Q: The target is an NfeD-like C-terminal domain-containing protein from Actinomycetes: MARDASAVGRVGELVHPTRGADGPGEVKVRIRGASEIYLAWSEEPLPAGTAVLVVESRGARTVDVVPWSSPLPD

The starting nanobody is: QLQLVESGGGLVQPGGSLRLSCAASGFTFSSSSMAWVRQPHGKGLEYIATILSSGGRTYYSDSVKGRFTISRDNAKNTLYLQMNSLKPEDTAMYYCARLAQYSTQGDAYKGQGTQVTVSS

Co-folded model of the target and the binder:
């Protein structure tokens, strides 16, 4: 969906940890001047506070993320 | 010493194709997730594509989906980006990047880049 796709390519910060295949966390991403929170899945468990890149949208405000140490512009 | 060296850039006409390569050394390539990002002149970095270490699962930004293909050859420690149907807006410096791994606390790293210029 175009709305969910707005998060793809953006860097966010985990506000709740991910547990790899065992469960999603939550990522906060800034989109068009607003903060949005998505459910976030990652291959490896990632702690809260981790900077992540959104690489795919699953719909229903759920995304796939990877750890990312460099900021990307909004 | 960790190194990523991008190559394969150049000048190409709109609608053309290029294949970028990224030679990796100094880390275990086969266990690292990798990405391509690009930087148009005077702009920030833009995410293009990701390929995970596990099974080669791939992801693409909407701007390149259907036109670009990320791939890897773990035997040659090489990451690739096949770029088809190139447009002037694809003009940028292209970087290959190793994604950070939390469990190893490795830094994300990108190379020095290879220039792609698409002009009519």
């Amino acid at each position: 969906m175009a709305r969910d796709a707005s998060a793809v390519g953006r860097v966010g910060e985990l506000v709740h940890p991910t547990r790899g295949a065992d469960g999603p966390g939550e990522v906060k991403v800034r989109i068009r001047g607003a903060s949005e929170i998505y459910l976030a899945w990652s291959e490896e468990p990632l702690p809260a506070g981790t900077a992540v890149l959104v690489v795919e949208s699953r719909g229903a405000r759920t995304v796939d993320v990877v750890p990312w140490s460099s900021p990307l512009p909004d | 010493q960790l190194q990523l060296v991008e190559s394969g850039g150049g000048l190409v006409q709109p609608g053309g194709s290029l294949r970028l390569s990224c030679a990796a050394s100094g880390f275990t390539f086969s266990s690292s997730s990798m990405a391509w990002v690009r930087q148009p002149h005077g702009k920030g970095l833009e995410y293009i594509a990701t390929i995970l270490s596990s099974g080669g699962r791939t992801y693409y930004s909407d701007s390149v989906k259907g036109r670009f293909t990320i791939s890897r050859d773990n035997a040659k420690n090489t990451l690739y980006l096949q770029m088809n149907s190139l447009k002037p807006e694809d003009t940028a410096m292209y970087y290959c990047a190793r994604l950070a791994q939390y469990s190893t606390q490795g830094d994300a790293y990108k190379g020095q880049g290879t220039q792609v210029t698409v002009s009519s």

A: All structures and binding outcomes here are computed predictions, with nothing measured experimentally.

Q: The first variant changes the binder's S to R at position 54 and Y to H at position 59. What happens?

A: S54 hydrogen-bonds to target E43, and Y59 rests against target V55 and E56. Predicted affinity decreases, so the starting design stays. The variant cannot be placed reliably on the target, which leaves the cause open.

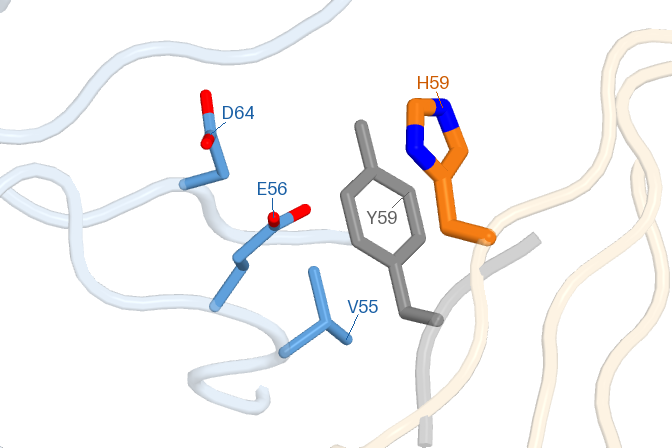
Y to H at position 59, with the old side chain gray, the new one orange, and target V55, E56 and D64 blue. Dashes in these pictures mark polar contacts in a single prediction; the discussion ignores those that don't recur across predictions.

Q: What about A to F at position 100 and Q to H at position 101?

A: A100 lies against target P67, while Q101 grazes target E44. The pair is predicted to weaken binding and is dropped. No dependable binding mode emerges, though phenylalanine may be too bulky beside the proline.

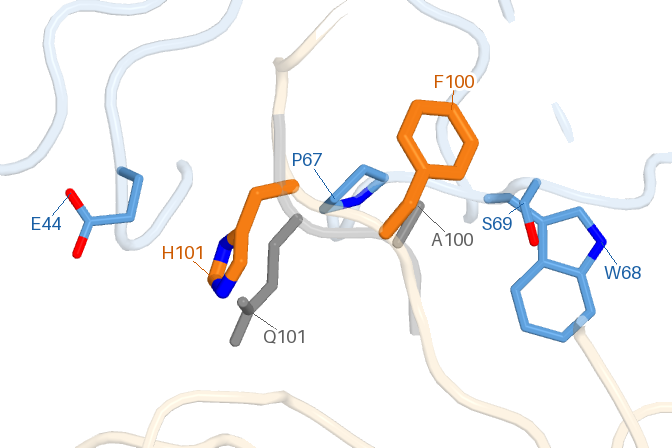
A to F at position 100 and Q to H at position 101, near target E44, P67 and W68.

Q: And G to S at position 56, Q to G at position 105 and G to T at position 106?

A: None of the original residues touches the target consistently. Computed binding is about unchanged, and the substitutions are not kept. The replacements also lack lasting contacts, although binder S103 gains hydrogen bonds to target E44.

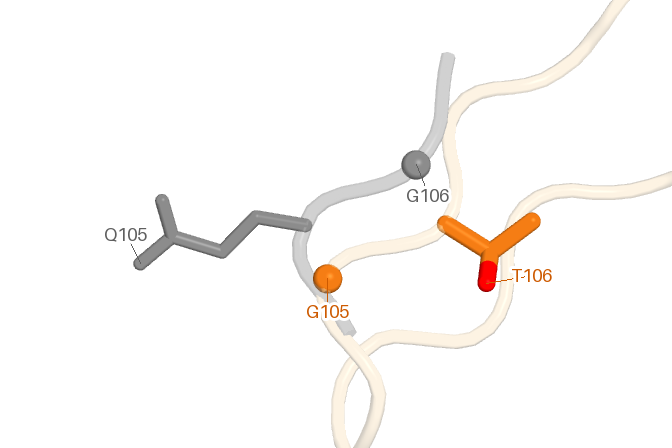
G to T at position 106 and Q to G at position 105.

Q: How do S to G at position 54 and Q to D at position 101 fare?

A: S54 bonds to target E43, and Q101 brushes target E44. Predicted affinity holds roughly level, so the starting design remains. Neither new residue engages the target, suggesting that the serine's hydrogen bond is dispensable.

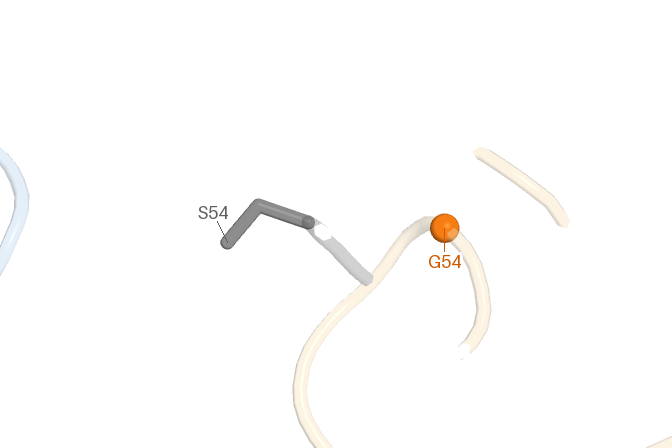
S to G at position 54, with the old binder overlaid on the new pose.

Q: What follows from L to I at position 52 and Y to M at position 59?

A: L52 leans on target E43, and Y59 on target V55 and E56. Computed binding goes down sharply, and both are discarded. The complex is uncertain; losing the flat ring or moving the leucine's branch point could spoil the fit.

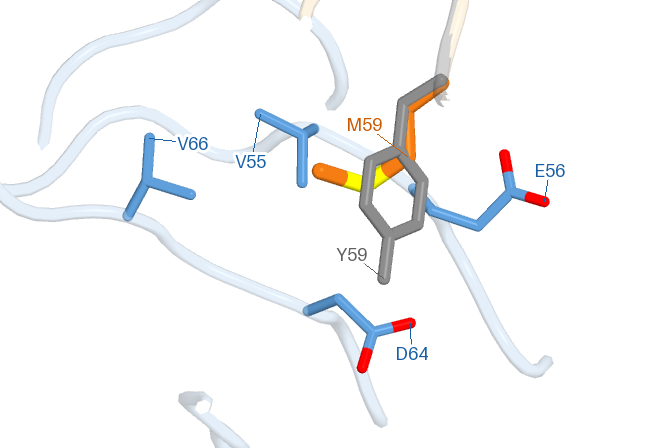
Y to M at position 59, overlaid on the earlier pose beside target V55, E56 and D64.

Q: What about G to I at position 106 and A to T at position 108?

A: G106 has no lasting contact, while A108 touches target S69 and hydrogen-bonds to it through its own backbone. Predicted affinity increases, making this the best design so far. T108 keeps that bond, adds others to the side chain and backbone of S69, and meets target W68, as A100 now does. Threonine's hydroxyl and methyl plausibly suit this mixed polar and aromatic patch, though I106, still without a steady partner, could help indirectly.

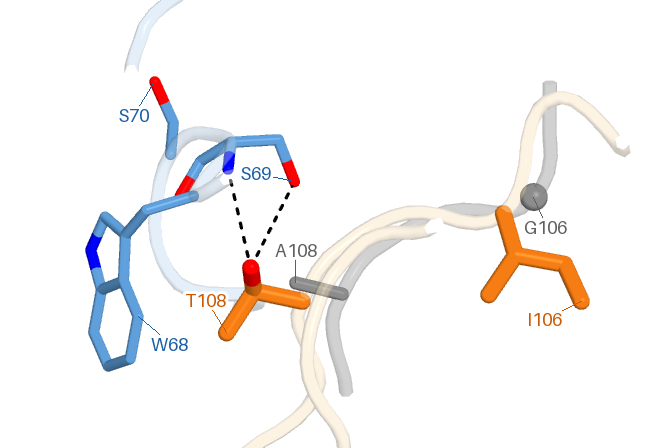
A to T at position 108 and G to I at position 106, with target W68, S69 and S70.

Q: And Y to I at position 59 with A to S at position 100?

A: Y59 now covers target V55, E56 and D64, and A100 touches target P67 and W68. Predicted affinity is much lower, so neither is retained. With no trustworthy pose, lost ring packing and added polarity beside the proline are only possible explanations.

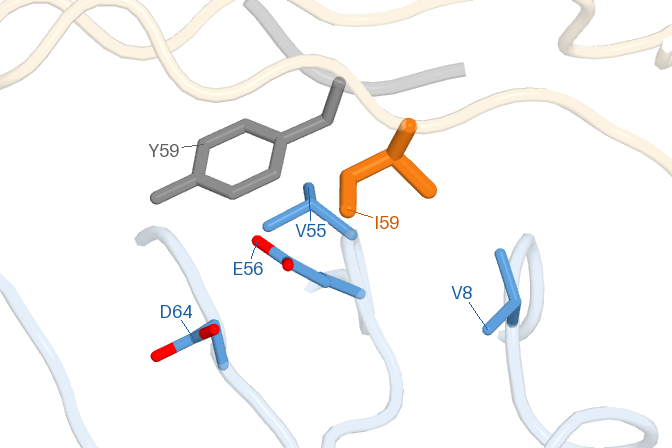
Y to I at position 59, near target V8, V55, E56 and D64.

Q: What comes of S to F at position 32, L to I at position 99 and D to G at position 107?

A: S32 has no regular partner, L99 sits against target V66 and W68, and D107 against target S69. Computed binding goes up greatly, and all three carry forward. I99 keeps the same partners, G107 only skims S69, and F32 makes no steady contact. Binder A35 and V37 pick up packing against W68, while A100 trades that contact for a backbone-to-backbone hydrogen bond with target P67. The loop may settle more snugly, but no single substitution can be credited.

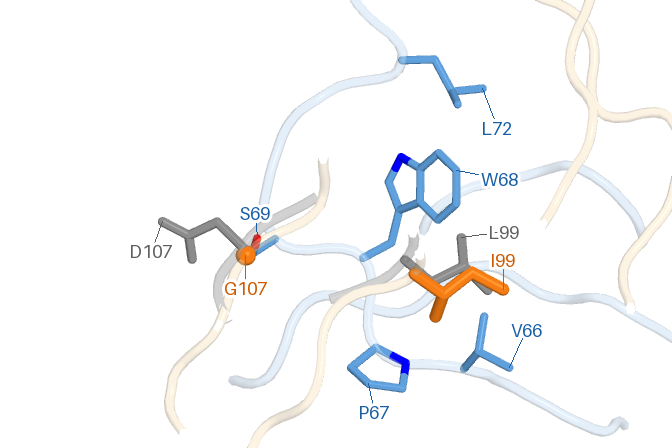
L to I at position 99 and D to G at position 107, near target V66, W68 and S69.

Q: What about I to L at position 99, G to D at position 107 and T to A at position 108?

A: I99 contacts target V66 and W68, G107 skims target S69, and T108 touches W68 and bonds to S69. These reversions are predicted to weaken binding greatly and are rejected. L99 keeps its partners and D107 makes only glancing contact, but A108 shifts to target L72, and binder L45, Y47 and T50 lose some packing. F32 and I106 apparently cannot sustain the gains alone.

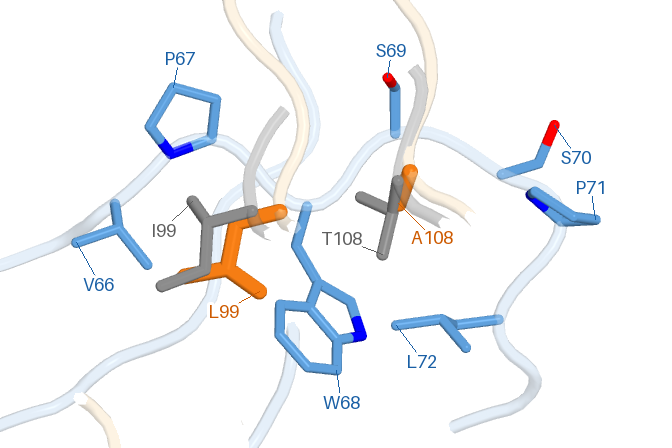
T to A at position 108 and I to L at position 99, near target V66, W68, S69 and L72.

Q: And S to G at position 54, Q to S at position 101 and T to N at position 108?

A: S54 bonds to target E43, Q101 grazes target E44 and P67, and T108 engages target W68 and S69. Predicted affinity is lower, so the best design so far stands. G54 and S101 hardly reach the target. N108 retains W68 but only part of the bonding to S69, and the A35 packing and A100 backbone bond disappear. Asparagine may seat the loop less well.

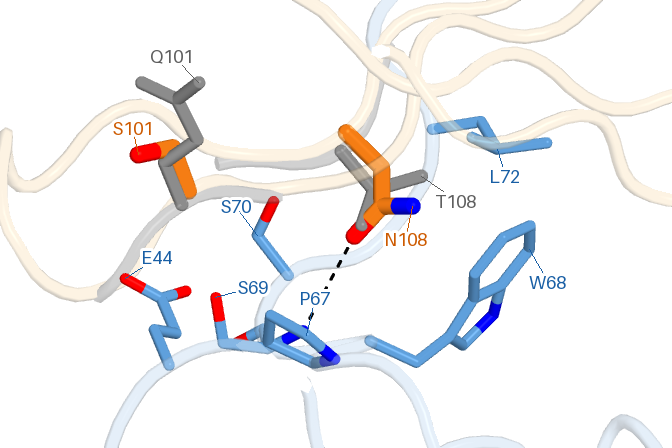
T to N at position 108 and Q to S at position 101, near target E44, W68 and S69.

Q: How do S to R at position 33 and Y to W at position 59 fare?

A: S33 brushes target E43, and Y59 spans target V55, E56 and D64. Predicted affinity decreases steeply, and the pair is dropped. No clear arrangement emerges; either larger side chain might crowd the interface.

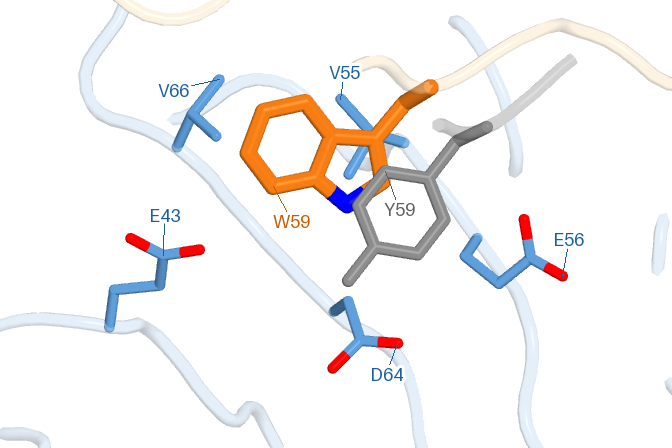
Y to W at position 59, near target E43, V55, E56 and D64.

Q: What about S to T at position 54 and I to V at position 99?

A: S54 bonds to target E43, and I99 nestles against target V66 and W68. Computed binding scarcely moves, and neither is adopted. T54 preserves the hydrogen bond, while V99 reaches only V66. A smaller beta-branched side chain seems tolerable there.

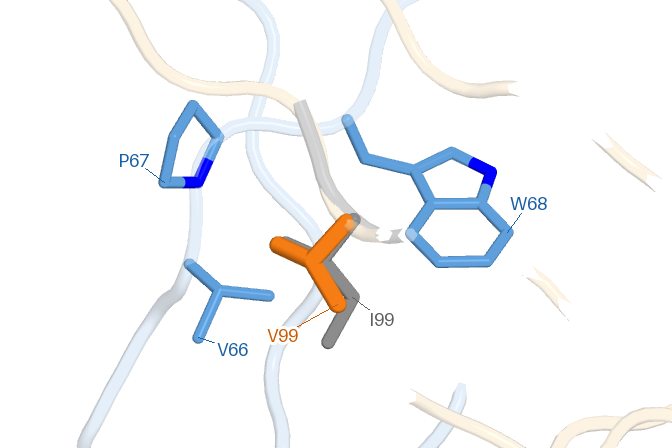
I to V at position 99, near target V66, P67 and W68.

Q: And S to T at position 33, Q to S at position 101 and T to S at position 108?

A: S33 lightly touches target E43, Q101 skims target E44 and P67, and T108 holds target W68 and S69. Computed binding goes down a long way, so the variant is set aside. T33 loses contact and S101 stays marginal. S108 keeps both partners, yet A35 and V37 leave W68 and A100 loses its backbone bond. Threonine's methyl may help organize this region, though it is not tested alone.

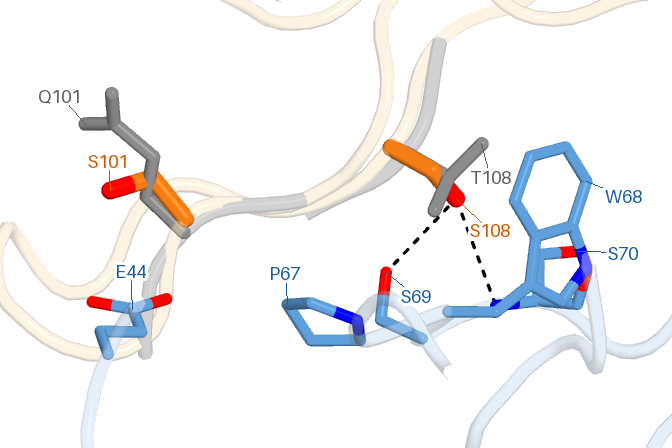
T to S at position 108 and Q to S at position 101, near target P67, W68 and S69.

Q: What happens with L to K at position 52 and I to W at position 99?

A: L52 rests on target E43, and I99 on target V66 and W68. The pair is predicted to weaken binding severely and is not kept. Its placement is unresolved. Lysine could in principle pair with the glutamate, but tryptophan may overfill its space.

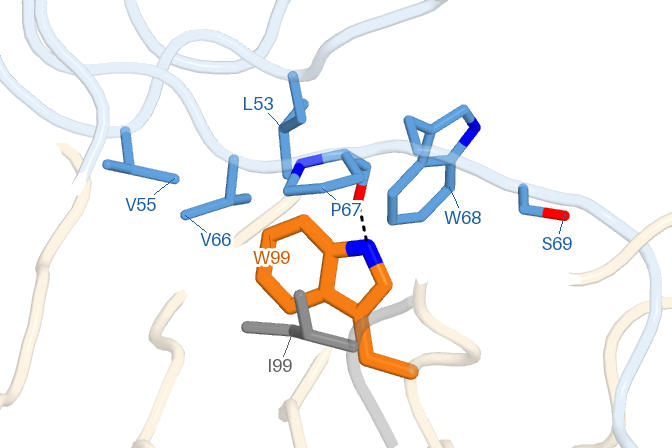
I to W at position 99, near target L53, V55, V66 and W68.

Q: What about T to N at position 50 and Y to R at position 59?

A: Both original residues contact target V55, and Y59 also meets target E56 and D64. Predicted affinity is far lower, so both are discarded. N50 only grazes target V55 and V66. R59 forms salt bridges with target E43 and D64 but approaches the like charge of target R58. Repulsion and lost hydrophobic packing probably outweigh the bridges.

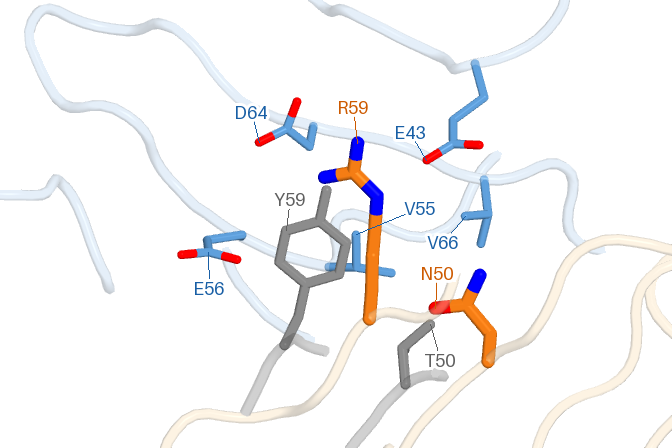
Y to R at position 59 and T to N at position 50, near target E43, V55 and D64.

Q: And I to Y at position 99, A to I at position 100 and Y to W at position 102?

A: I99 touches target V66 and W68, and A100 bonds to target P67. Y102 lies on target L46 and P47, its backbone bonding to target E44. Predicted affinity decreases greatly, and none is kept. The geometry is unreliable, but enlarging three consecutive residues plausibly causes crowding.

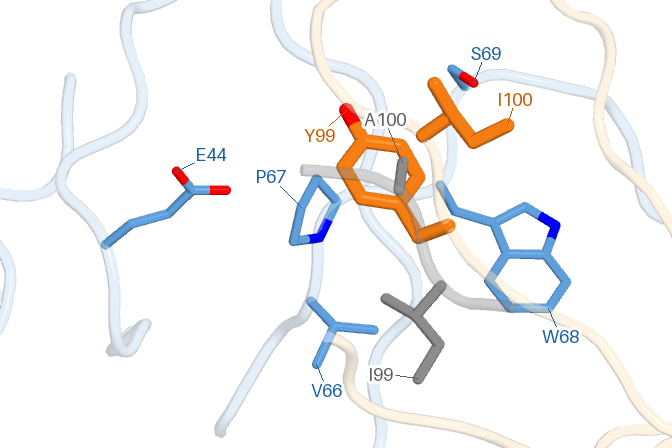
I to Y at position 99 and A to I at position 100, overlaid on the earlier pose near target V66, P67 and W68.

Q: How about Q to N at position 101, S to T at position 103 and T to A at position 108?

A: Q101 brushes target E44 and P67, S103 hydrogen-bonds to E44, and T108 engages target W68 and S69. Computed binding goes down heavily, leaving the best design so far in place. N101 and T103 merely graze E44, A108 disengages, and A100 loses its backbone bond. The loop probably loses anchoring on both sides.

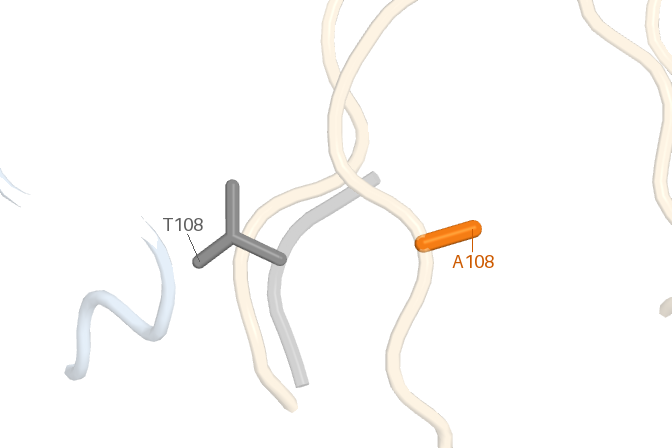
T to A at position 108, with the old binder overlaid on the new pose.

Q: Which design is best overall?

A: It carries F32, I99, I106, G107 and T108, with a confidently modelled interface and far higher predicted affinity than the start: QLQLVESGGGLVQPGGSLRLSCAASGFTFSSFSMAWVRQPHGKGLEYIATILSSGGRTYYSDSVKGRFTISRDNAKNTLYLQMNSLKPEDTAMYYCARIAQYSTQIGTYKGQGTQVTVSS

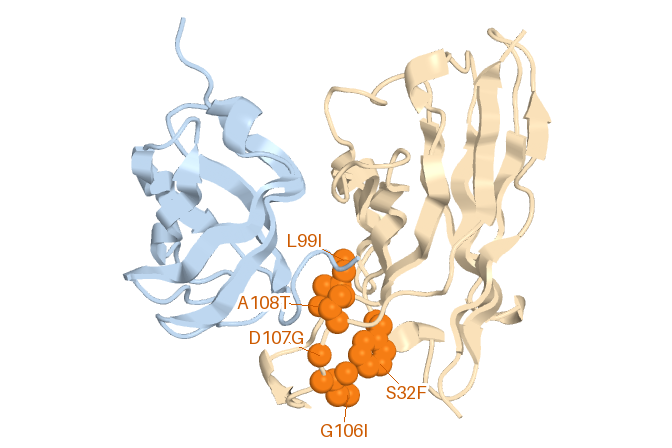
The final complex, with the target pale blue, the binder pale orange and side chains that differ from the start as orange spheres.

Q: What does this target want from a binder?

A: The predictions favor compact hydrophobic side chains around target V66, P67 and W68: binder A35, V37, A100, and isoleucine or valine at position 99. They favor threonine at position 108, which both meets W68 and bonds to target S69. Binder Y47, T50 and Y59 cover target V55, and every variant replacing Y59 has lower predicted affinity, though always alongside another substitution. Binder Y102 and S103 hold target E44, while L45 meets target L72, L52 meets target E43, and K65 pairs with target E56. Position 54 tolerates small alternatives.

The predictions argue against bulky residues at positions 99 and 100, shrinking T108, and trading the packing on target V55 for salt bridges.